Mutations in a minibinder against a DUF1036 domain-containing protein

The target was a DUF1036 domain-containing protein from Myxococcaceae.

Target sequence: MTTRKLMMAVGALAGLGFAMPAHAWVQFCNGTSATIWTAYSWRQTSCATGWAKRGWWSLTPGQCKIVYGPAITNRYSYYFAEGGGRTWSGPYYTCTPYAAFNLCDHQCFSPSRNLGYRQLDTGSYTNYTLTLRP

Starting binder sequence: DDEEEYERGLILKMLIYVEEGRGIDMTKEMIRARIRYSRDPAYRRWLAKLLAALEADDEDAIKEAVRKLRELLAEAKQ

Modelled complex:
Amino acid sequence: MTTRKLMMAVGALAGLGFAMPAHAWVQFCNGTSATIWTAYSWRQTSCATGWAKRGWWSLTPGQCKIVYGPAITNRYSYYFAEGGGRTWSGPYYTCTPYAAFNLCDHQCFSPSRNLGYRQLDTGSYTNYTLTLRP
Amino acid sequence: DDEEEYERGLILKMLIYVEEGRGIDMTKEMIRARIRYSRDPAYRRWLAKLLAALEADDEDAIKEAVRKLRELLAEAKQ
Repeated sequence: MTTRKLMMAVGALAGLGFAMPAHAWVQFCNGTSATIWTAYSWRQTSCATGWAKRGWWSLTPGQCKIVYGPAITNRYSYYFAEGGGRTWSGPYYTCTPYAAFNLCDHQCFSPSRNLGYRQLDTGSYTNYTLTLRP
Repeated sequence: DDEEEYERGLILKMLIYVEEGRGIDMTKEMIRARIRYSRDPAYRRWLAKLLAALEADDEDAIKEAVRKLRELLAEAKQ
């Protein structure tokens, strides 16, 4: 294939496209022996407070799911998880529906709980896996 | 940085709820949490005043505390 040789001669960026960056993401994994349910909050400047929230991802033991697909642009984001008689919580409280949701953080619909979210520190990584452990 | 943006977002959310009269009991719980955990003494002071005003159903005190907290939020963005 003559175009392949030219692509190699021109350089990797323009002609090949193979060097495309990996998608950034945040993934949650269940490191417990029970099903857990997770909620995640991230920076979303279109929301009135600058933050969005979504849940629930159910994870069976050992299961992983991507909870955020865009490039990680903020070091900190926030999560809550529960299941198997455990909670993963912190001091950052927000209105969290019982049913599945995808909302701006200021939105609060009945029925909801006031749940304390925990900070997730992704450092400088563009891909991050959080494993929830007993 | 991102931590302060989130704190400001939490405070703004609570002020929106107060101004709309929505979920007052849940909003008081959120305020109590920020009084306990916020590192900013000005936020804590005015959140305590807001909580007391809400518990007393004192409309003038509520409006004043909301106004001061919105001033603090606006100053932080500069």

All structures and effects on binding described here came from computation, and none was measured.

1. The mutant Y6W/M26Y gave a large loss in predicted affinity. In the starting design, Tyr6 on the binder's first helix lay against the target's Trp51, Tyr78 and Tyr92, while Met26 on the second helix rested on the target's Cys95, Arg113 and Asn114. The mutant could not be placed on the target with confidence, so its contacts were unknown. Tryptophan is bulkier than tyrosine, and tyrosine is wider and stiffer than methionine, so either might have crowded its site. Because the mutations came together, neither could be blamed alone.

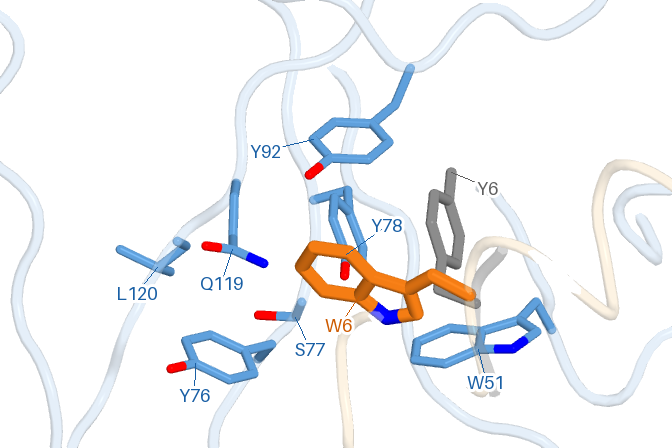
Y6W, with the mutant laid onto the earlier design's pose, showing the old side chain in gray, the new one in orange and target residues, including Trp51, Tyr78 and Tyr92, in blue. Throughout, dashed lines are the polar contacts of just the one model drawn; some don't hold up in repeat predictions, and the text doesn't count them.

2. What A33L did to modelled binding was weaken it greatly. Ala33, on the binder's second helix, touched the target's Tyr93, and leucine touched the same residue without finding another partner. Elsewhere, the binder's Tyr17 lost contact with the target's Cys108. Alanine's methyl group lets a helix lie very close to an aromatic ring, and the larger side chain may have disturbed that approach.

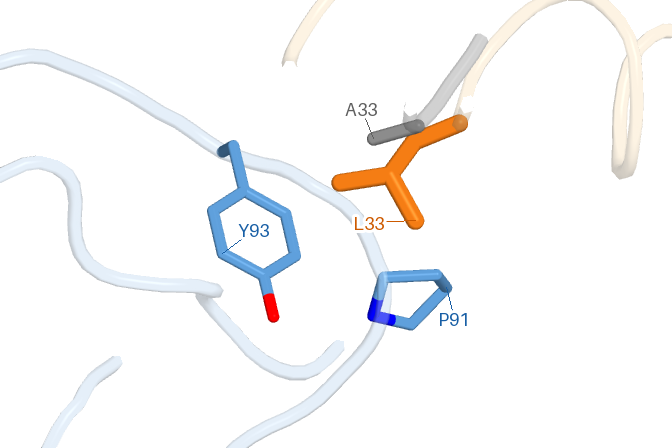
A33L beside the target's Pro91 and Tyr93.

3. Per the model, Y37R probably lowered affinity for the target. Tyr37, farther along the binder's second helix, lay against the target's Pro91, as did the arginine that replaced it. The binder's Leu10 came away from the target's Tyr92, and the binder's Met30 gave up the target's Cys95 while picking up Tyr93. Aromatic rings stack well on proline, and a flexible, charged side chain was presumably a poorer partner for it.

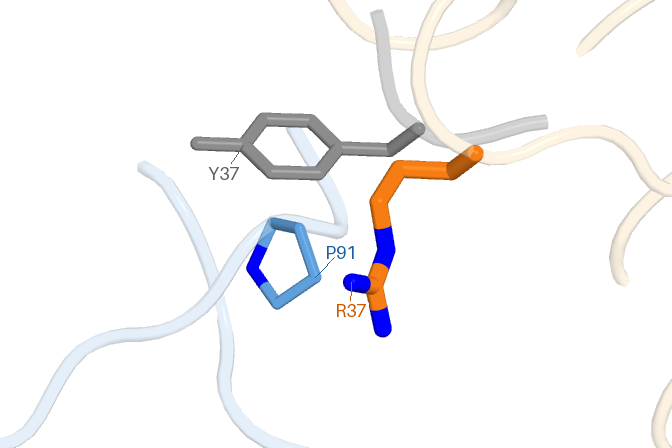
Y37R beside the target's Pro91.

4. The mutant K77R left predicted affinity about level with the starting design. Position 77 lay on the binder's fourth helix, where neither lysine nor arginine made lasting contact with the target. The exchange kept a positive charge at a site outside the interface, which was consistent with so little effect. The mutation was not kept at this stage.

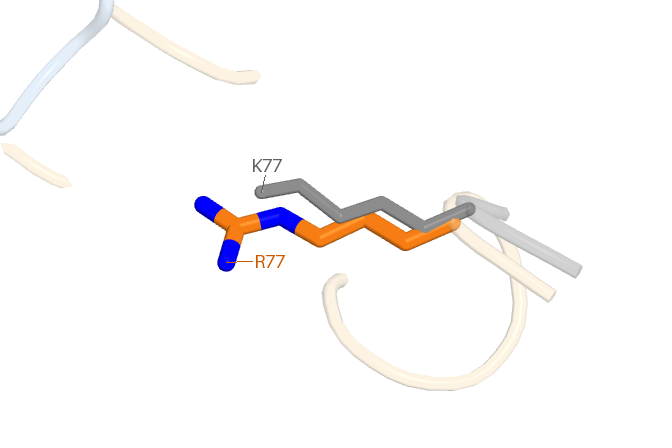
K77R, with no target residue near enough to be drawn.

5. The effect of A33M on computed binding was to weaken it. Like the original alanine, the binder's Met33 touched only the target's Tyr93, so the added length brought no new partner. The loss was smaller than with leucine, perhaps because an unbranched chain can bend away from a tight spot more easily.

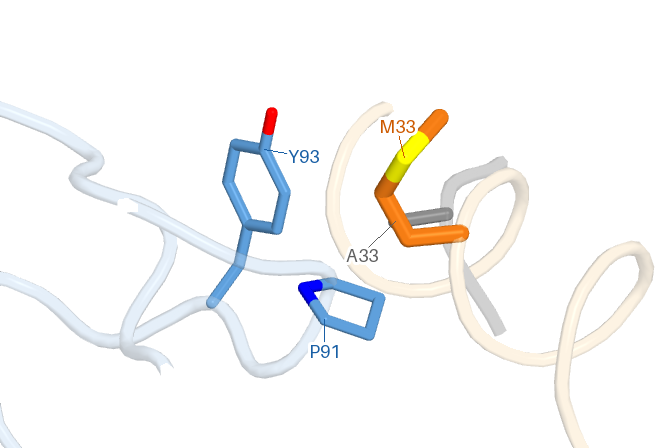
A33M beside the target's Pro91 and Tyr93.

6. According to the model, E3W/M26H probably lowered affinity by a wide margin. Glu3, in the binder's N-terminal loop, had rested on the target's Tyr76 and hydrogen-bonded to its Gln119; tryptophan kept the first contact but lost the hydrogen bond. The binder's Met26 had spanned the target's Cys95, Arg113 and Asn114, whereas histidine reached only Asn114. A short, polar ring seemed a poor substitute for a long, pliable, nonpolar chain. Both sites lost something, however, and their shares of the outcome could not be separated.

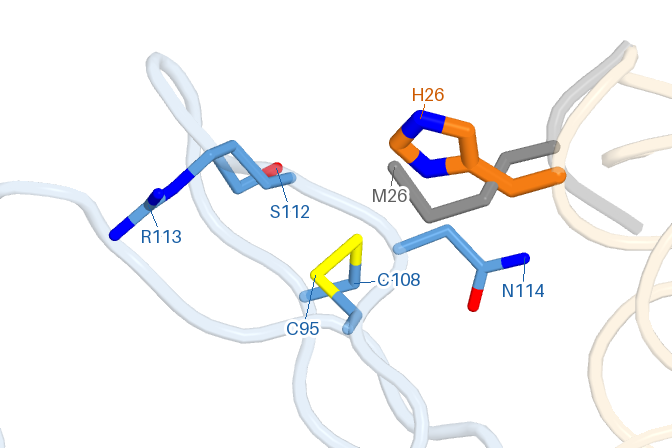
M26H among the target's Cys95, Cys108, Ser112, Arg113 and Asn114.

7. The mutant E29L brought a loss in predicted affinity. Glu29, on the binder's second helix, only grazed the target's Asn114, and leucine came no closer to a real contact. The binder's Leu10 also parted from the target's Tyr92. These contacts explained little, although leucine, unlike glutamate, could not accept a hydrogen bond from the nearby asparagine and may have been ill suited to this polar edge.

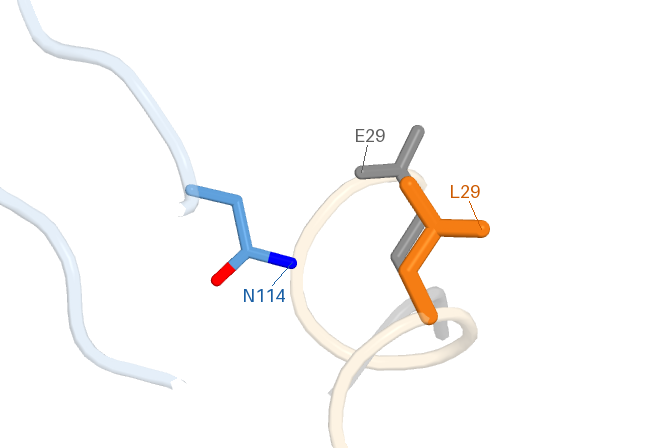
E29L near the target's Asn114.

8. What A33V did to modelled binding was weaken it. The binder's Val33 reached the target's Pro91 as well as Tyr93, but contacts disappeared elsewhere: binder Leu10 with target Tyr92, binder Tyr17 with target Cys108, and binder Met30 with target Cys95. Valine also favors a helix less than alanine does. Leucine, methionine and valine had now all fared worse here, which suggested that extra bulk at position 33 interfered with the seating of the binder.

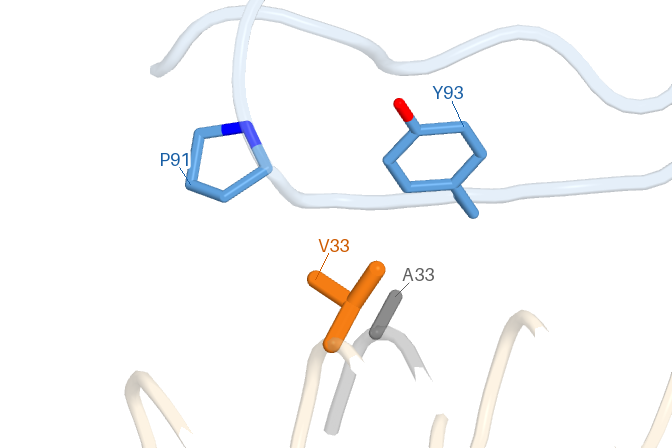
A33V beside the target's Pro91 and Tyr93.

9. Per the model, Y17I probably caused a steep fall in affinity. Tyr17, on the binder's first helix, had hydrogen-bonded to the backbone of the target's His106 and lain against His106 and Cys108. Isoleucine, shorter and without a hydroxyl group, made no such bond and merely brushed those residues. The binder's Lys13 gained packing on the target's Thr94, while the binder's Met30 lost the target's Asn114. This target loop appeared to need tyrosine's reach, its polar tip, or both.

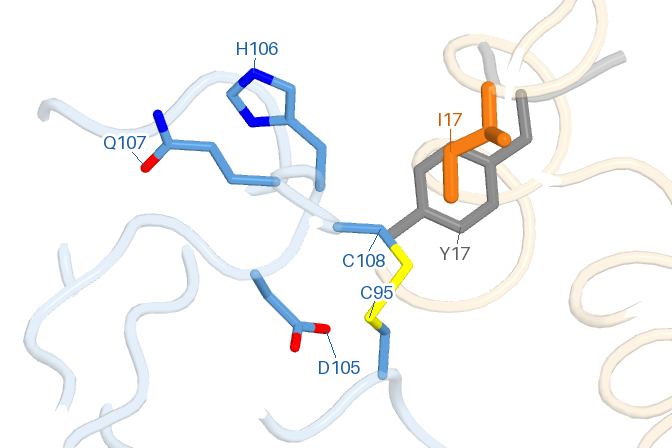
Y17I beside the target's Asp105, His106, Gln107 and Cys108.

10. The mutant M30Q produced a gain in predicted affinity. Met30, on the binder's second helix, had packed against the target's Thr94, Cys95 and Asn114. Glutamine packed against Tyr93 and Asn114 instead, and formed a hydrogen bond to Asn114. It has roughly methionine's length but ends in an amide, a natural partner for asparagine, and this pairing plausibly accounted for the gain. The binder's Leu12 lost contact with the target's Thr49. This mutant became the best design so far, and Gln30 was carried forward.

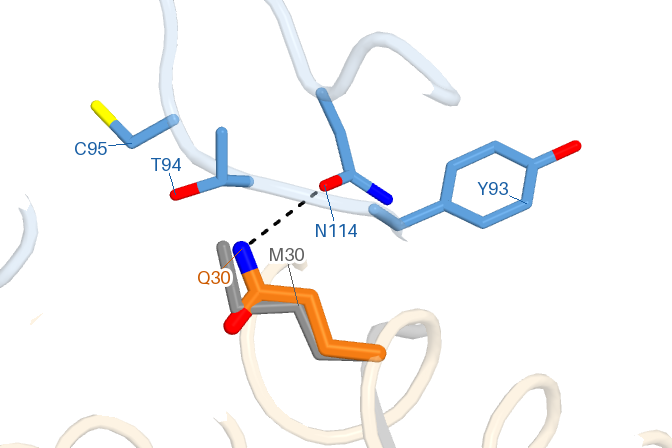
M30Q among the target's Tyr93, Thr94, Cys95 and Asn114.

11. What E7D did to computed binding was leave it essentially as it was in the best design so far. Neither glutamate nor aspartate at position 7, on the binder's first helix, held a stable contact with the target. The binder's Asp2 lost its packing on the target's Asn74 and Tyr76 and its hydrogen bond to the backbone of Arg75, while the binder's Leu12 regained the target's Thr49. These shifts either balanced or mattered little, and the mutation was not kept.

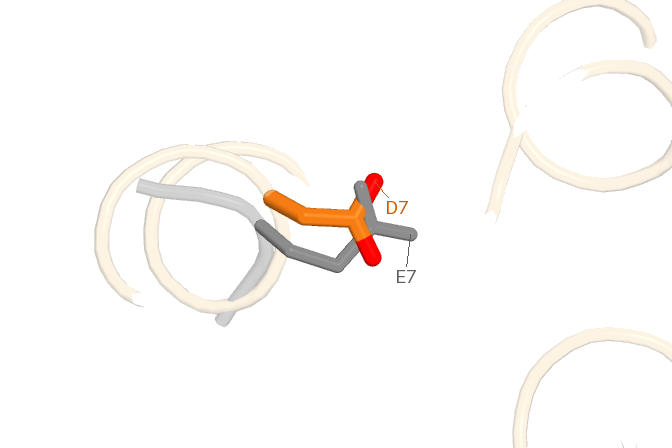
E7D, with no target residue near enough to be drawn.

12. According to the model, G9S probably did not alter affinity for the target. Gly9, on the binder's first helix, had scarcely met the target's Thr49, whereas serine rested against both Thr49 and Trp51. The binder's Leu12 also regained Thr49. In exchange, the backbone of the binder's Glu5 lost a hydrogen bond to the target's Trp51, and the binder's Asp2 stopped packing on the target's Asn74. There seemed to be room for a small side chain but no net reward for it, and glycine stayed.

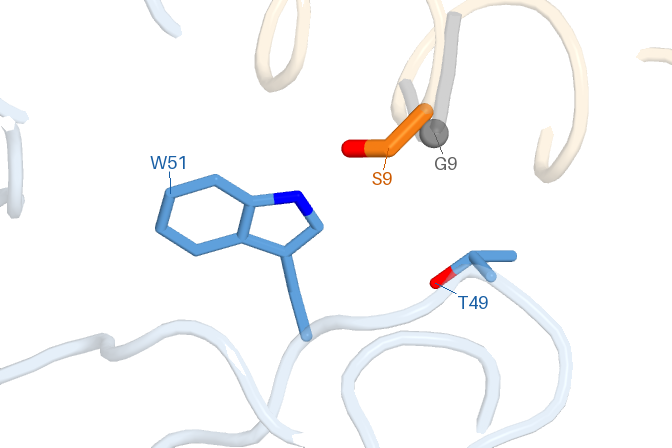
G9S beside the target's Thr49 and Trp51.

13. The mutant E5D/K77R gave a gain in predicted affinity. Glu5, on the binder's first helix, had formed a salt bridge with the target's Arg43 and a backbone hydrogen bond to its Trp51. Aspartate kept the salt bridge and packed against both residues, although the backbone bond was gone. The binder's Asp1 also took over from Asp2 in packing on the target's Asn74 and bonding to the backbone of Arg75, and it hydrogen-bonded to Asn74; Asp2 left the target's Tyr76 as well. The binder's Arg77 remained clear of the interface. Since K77R alone had made little difference in the starting design, a closer fit of the shorter acid was the likelier explanation, but E5D was never tested by itself. Both mutations were carried forward with M30Q in the new best design so far.

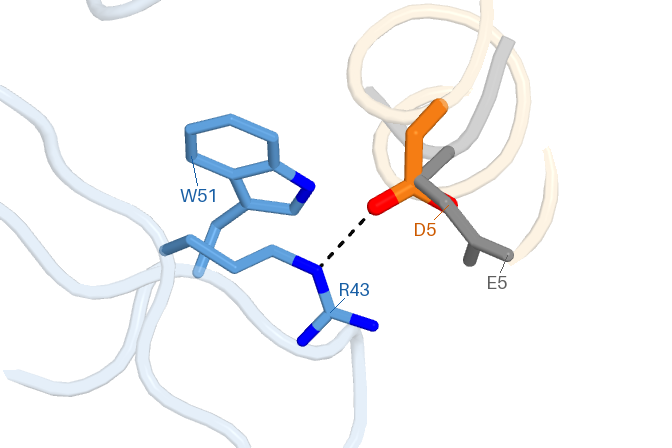
E5D beside the target's Arg43 and Trp51.

14. What Y37R did to modelled binding in this background was weaken it sharply. Where the binder's Tyr37 had simply lain on the target's Pro91, arginine touched Pro91 and Tyr92 and hydrogen-bonded to the Pro91 backbone. The contacts with the target's Asn74 and Arg75 passed from the binder's Asp1 back to Asp2. The added contacts did not explain the outcome. Arginine had fared worse in both backgrounds, which suggested that an aromatic face against the proline was worth more than a new hydrogen bond.

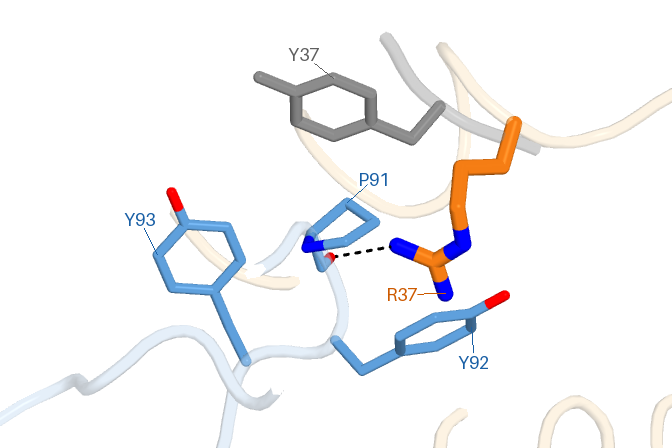
Y37R beside the target's Pro91, Tyr92 and Tyr93.

15. Per the model, E7D probably lowered affinity relative to the best design so far. Position 7 of the binder again had no lasting target contact with either side chain, so the contacts offered no explanation. Aspartate is less favorable in a helix than glutamate, and this may have mattered more with Asp5 already nearby in the binder. That remained a guess, but a mutation neutral in one background had not stayed neutral in another.

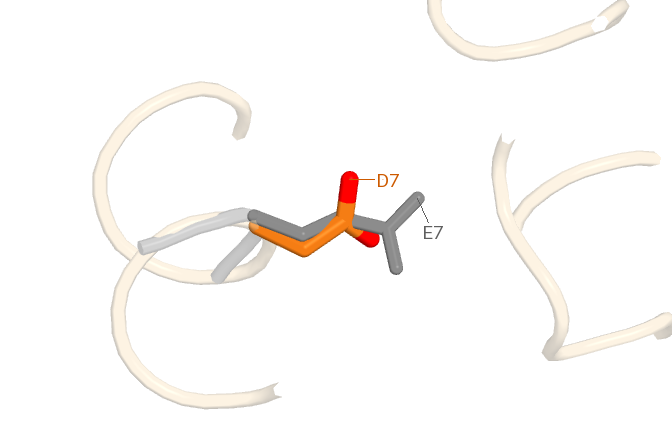
E7D, with no target residue lying within drawing range.

16. The mutant L10K showed a large loss in predicted affinity. Leu10, on the binder's first helix, had packed against the target's Tyr92. Lysine gave up that contact and formed a salt bridge with the target's Asp105, which was already paired with the binder's Lys13. The binder's Asp2 again displaced Asp1 at the target's Asn74 and Arg75. A second positive charge competing for the same acid was probably poor compensation for nonpolar packing on an aromatic ring.

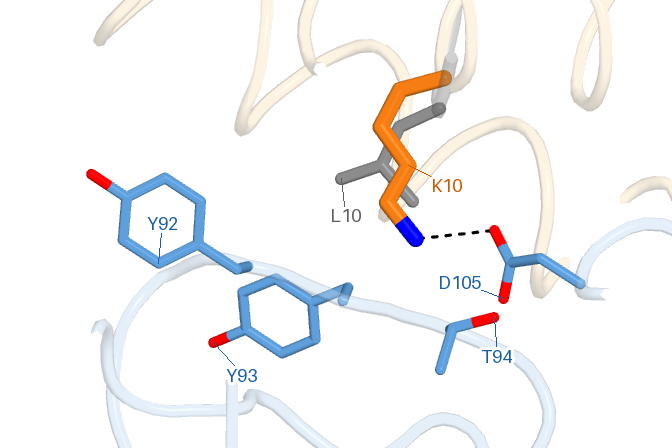
L10K near the target's Tyr92, Tyr93, Thr94 and Asp105.

The best design overall was mutant 13, which differed from the start by E5D/M30Q/K77R. It was predicted to bind better than the starting design, and its interface was modelled with confidence.

Final binder sequence: DDEEDYERGLILKMLIYVEEGRGIDMTKEQIRARIRYSRDPAYRRWLAKLLAALEADDEDAIKEAVRKLRELLAEARQ

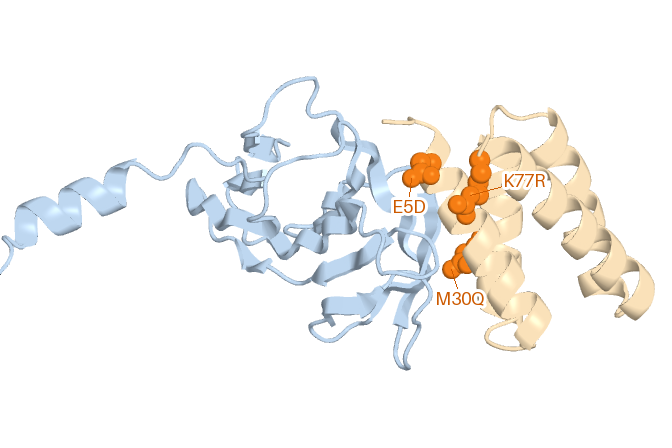
The whole final complex, with the target in pale blue, the binder in pale orange and the side chains that differ from the start as orange spheres.

Taken together, the predictions favored a binder whose first two helices fitted closely against the target's aromatic strands, with polar partners around them. On the first helix, they favored an acid at position 5 for the target's Arg43, nonpolar Leu10 for the target's Tyr92, and Tyr17 to reach and hydrogen-bond to the target's His106 loop. The binder's Tyr6 lay against the target's Trp51, Tyr78 and Tyr92, though it was changed only in a double mutant. The binder's Lys13, paired with the target's Thr94 and Asp105, was never varied.

On the second helix, the predictions favored Gln30 and Glu29, both hydrogen-bonded to the target's Asn114 in the final design, small Ala33 against the target's Tyr93, and aromatic Tyr37 on the target's Pro91. Flexible Met26 covered the target's Cys95 and Ser112 to Asn114, with support only from double mutants, and the untested Arg34 bonded to the target's Pro91 backbone. The predictions argued against added bulk at binder position 33, leucine at 29, isoleucine at 17, and positive charges in place of the packing residues at 10 and 37, even when these offered a new salt bridge or hydrogen bond.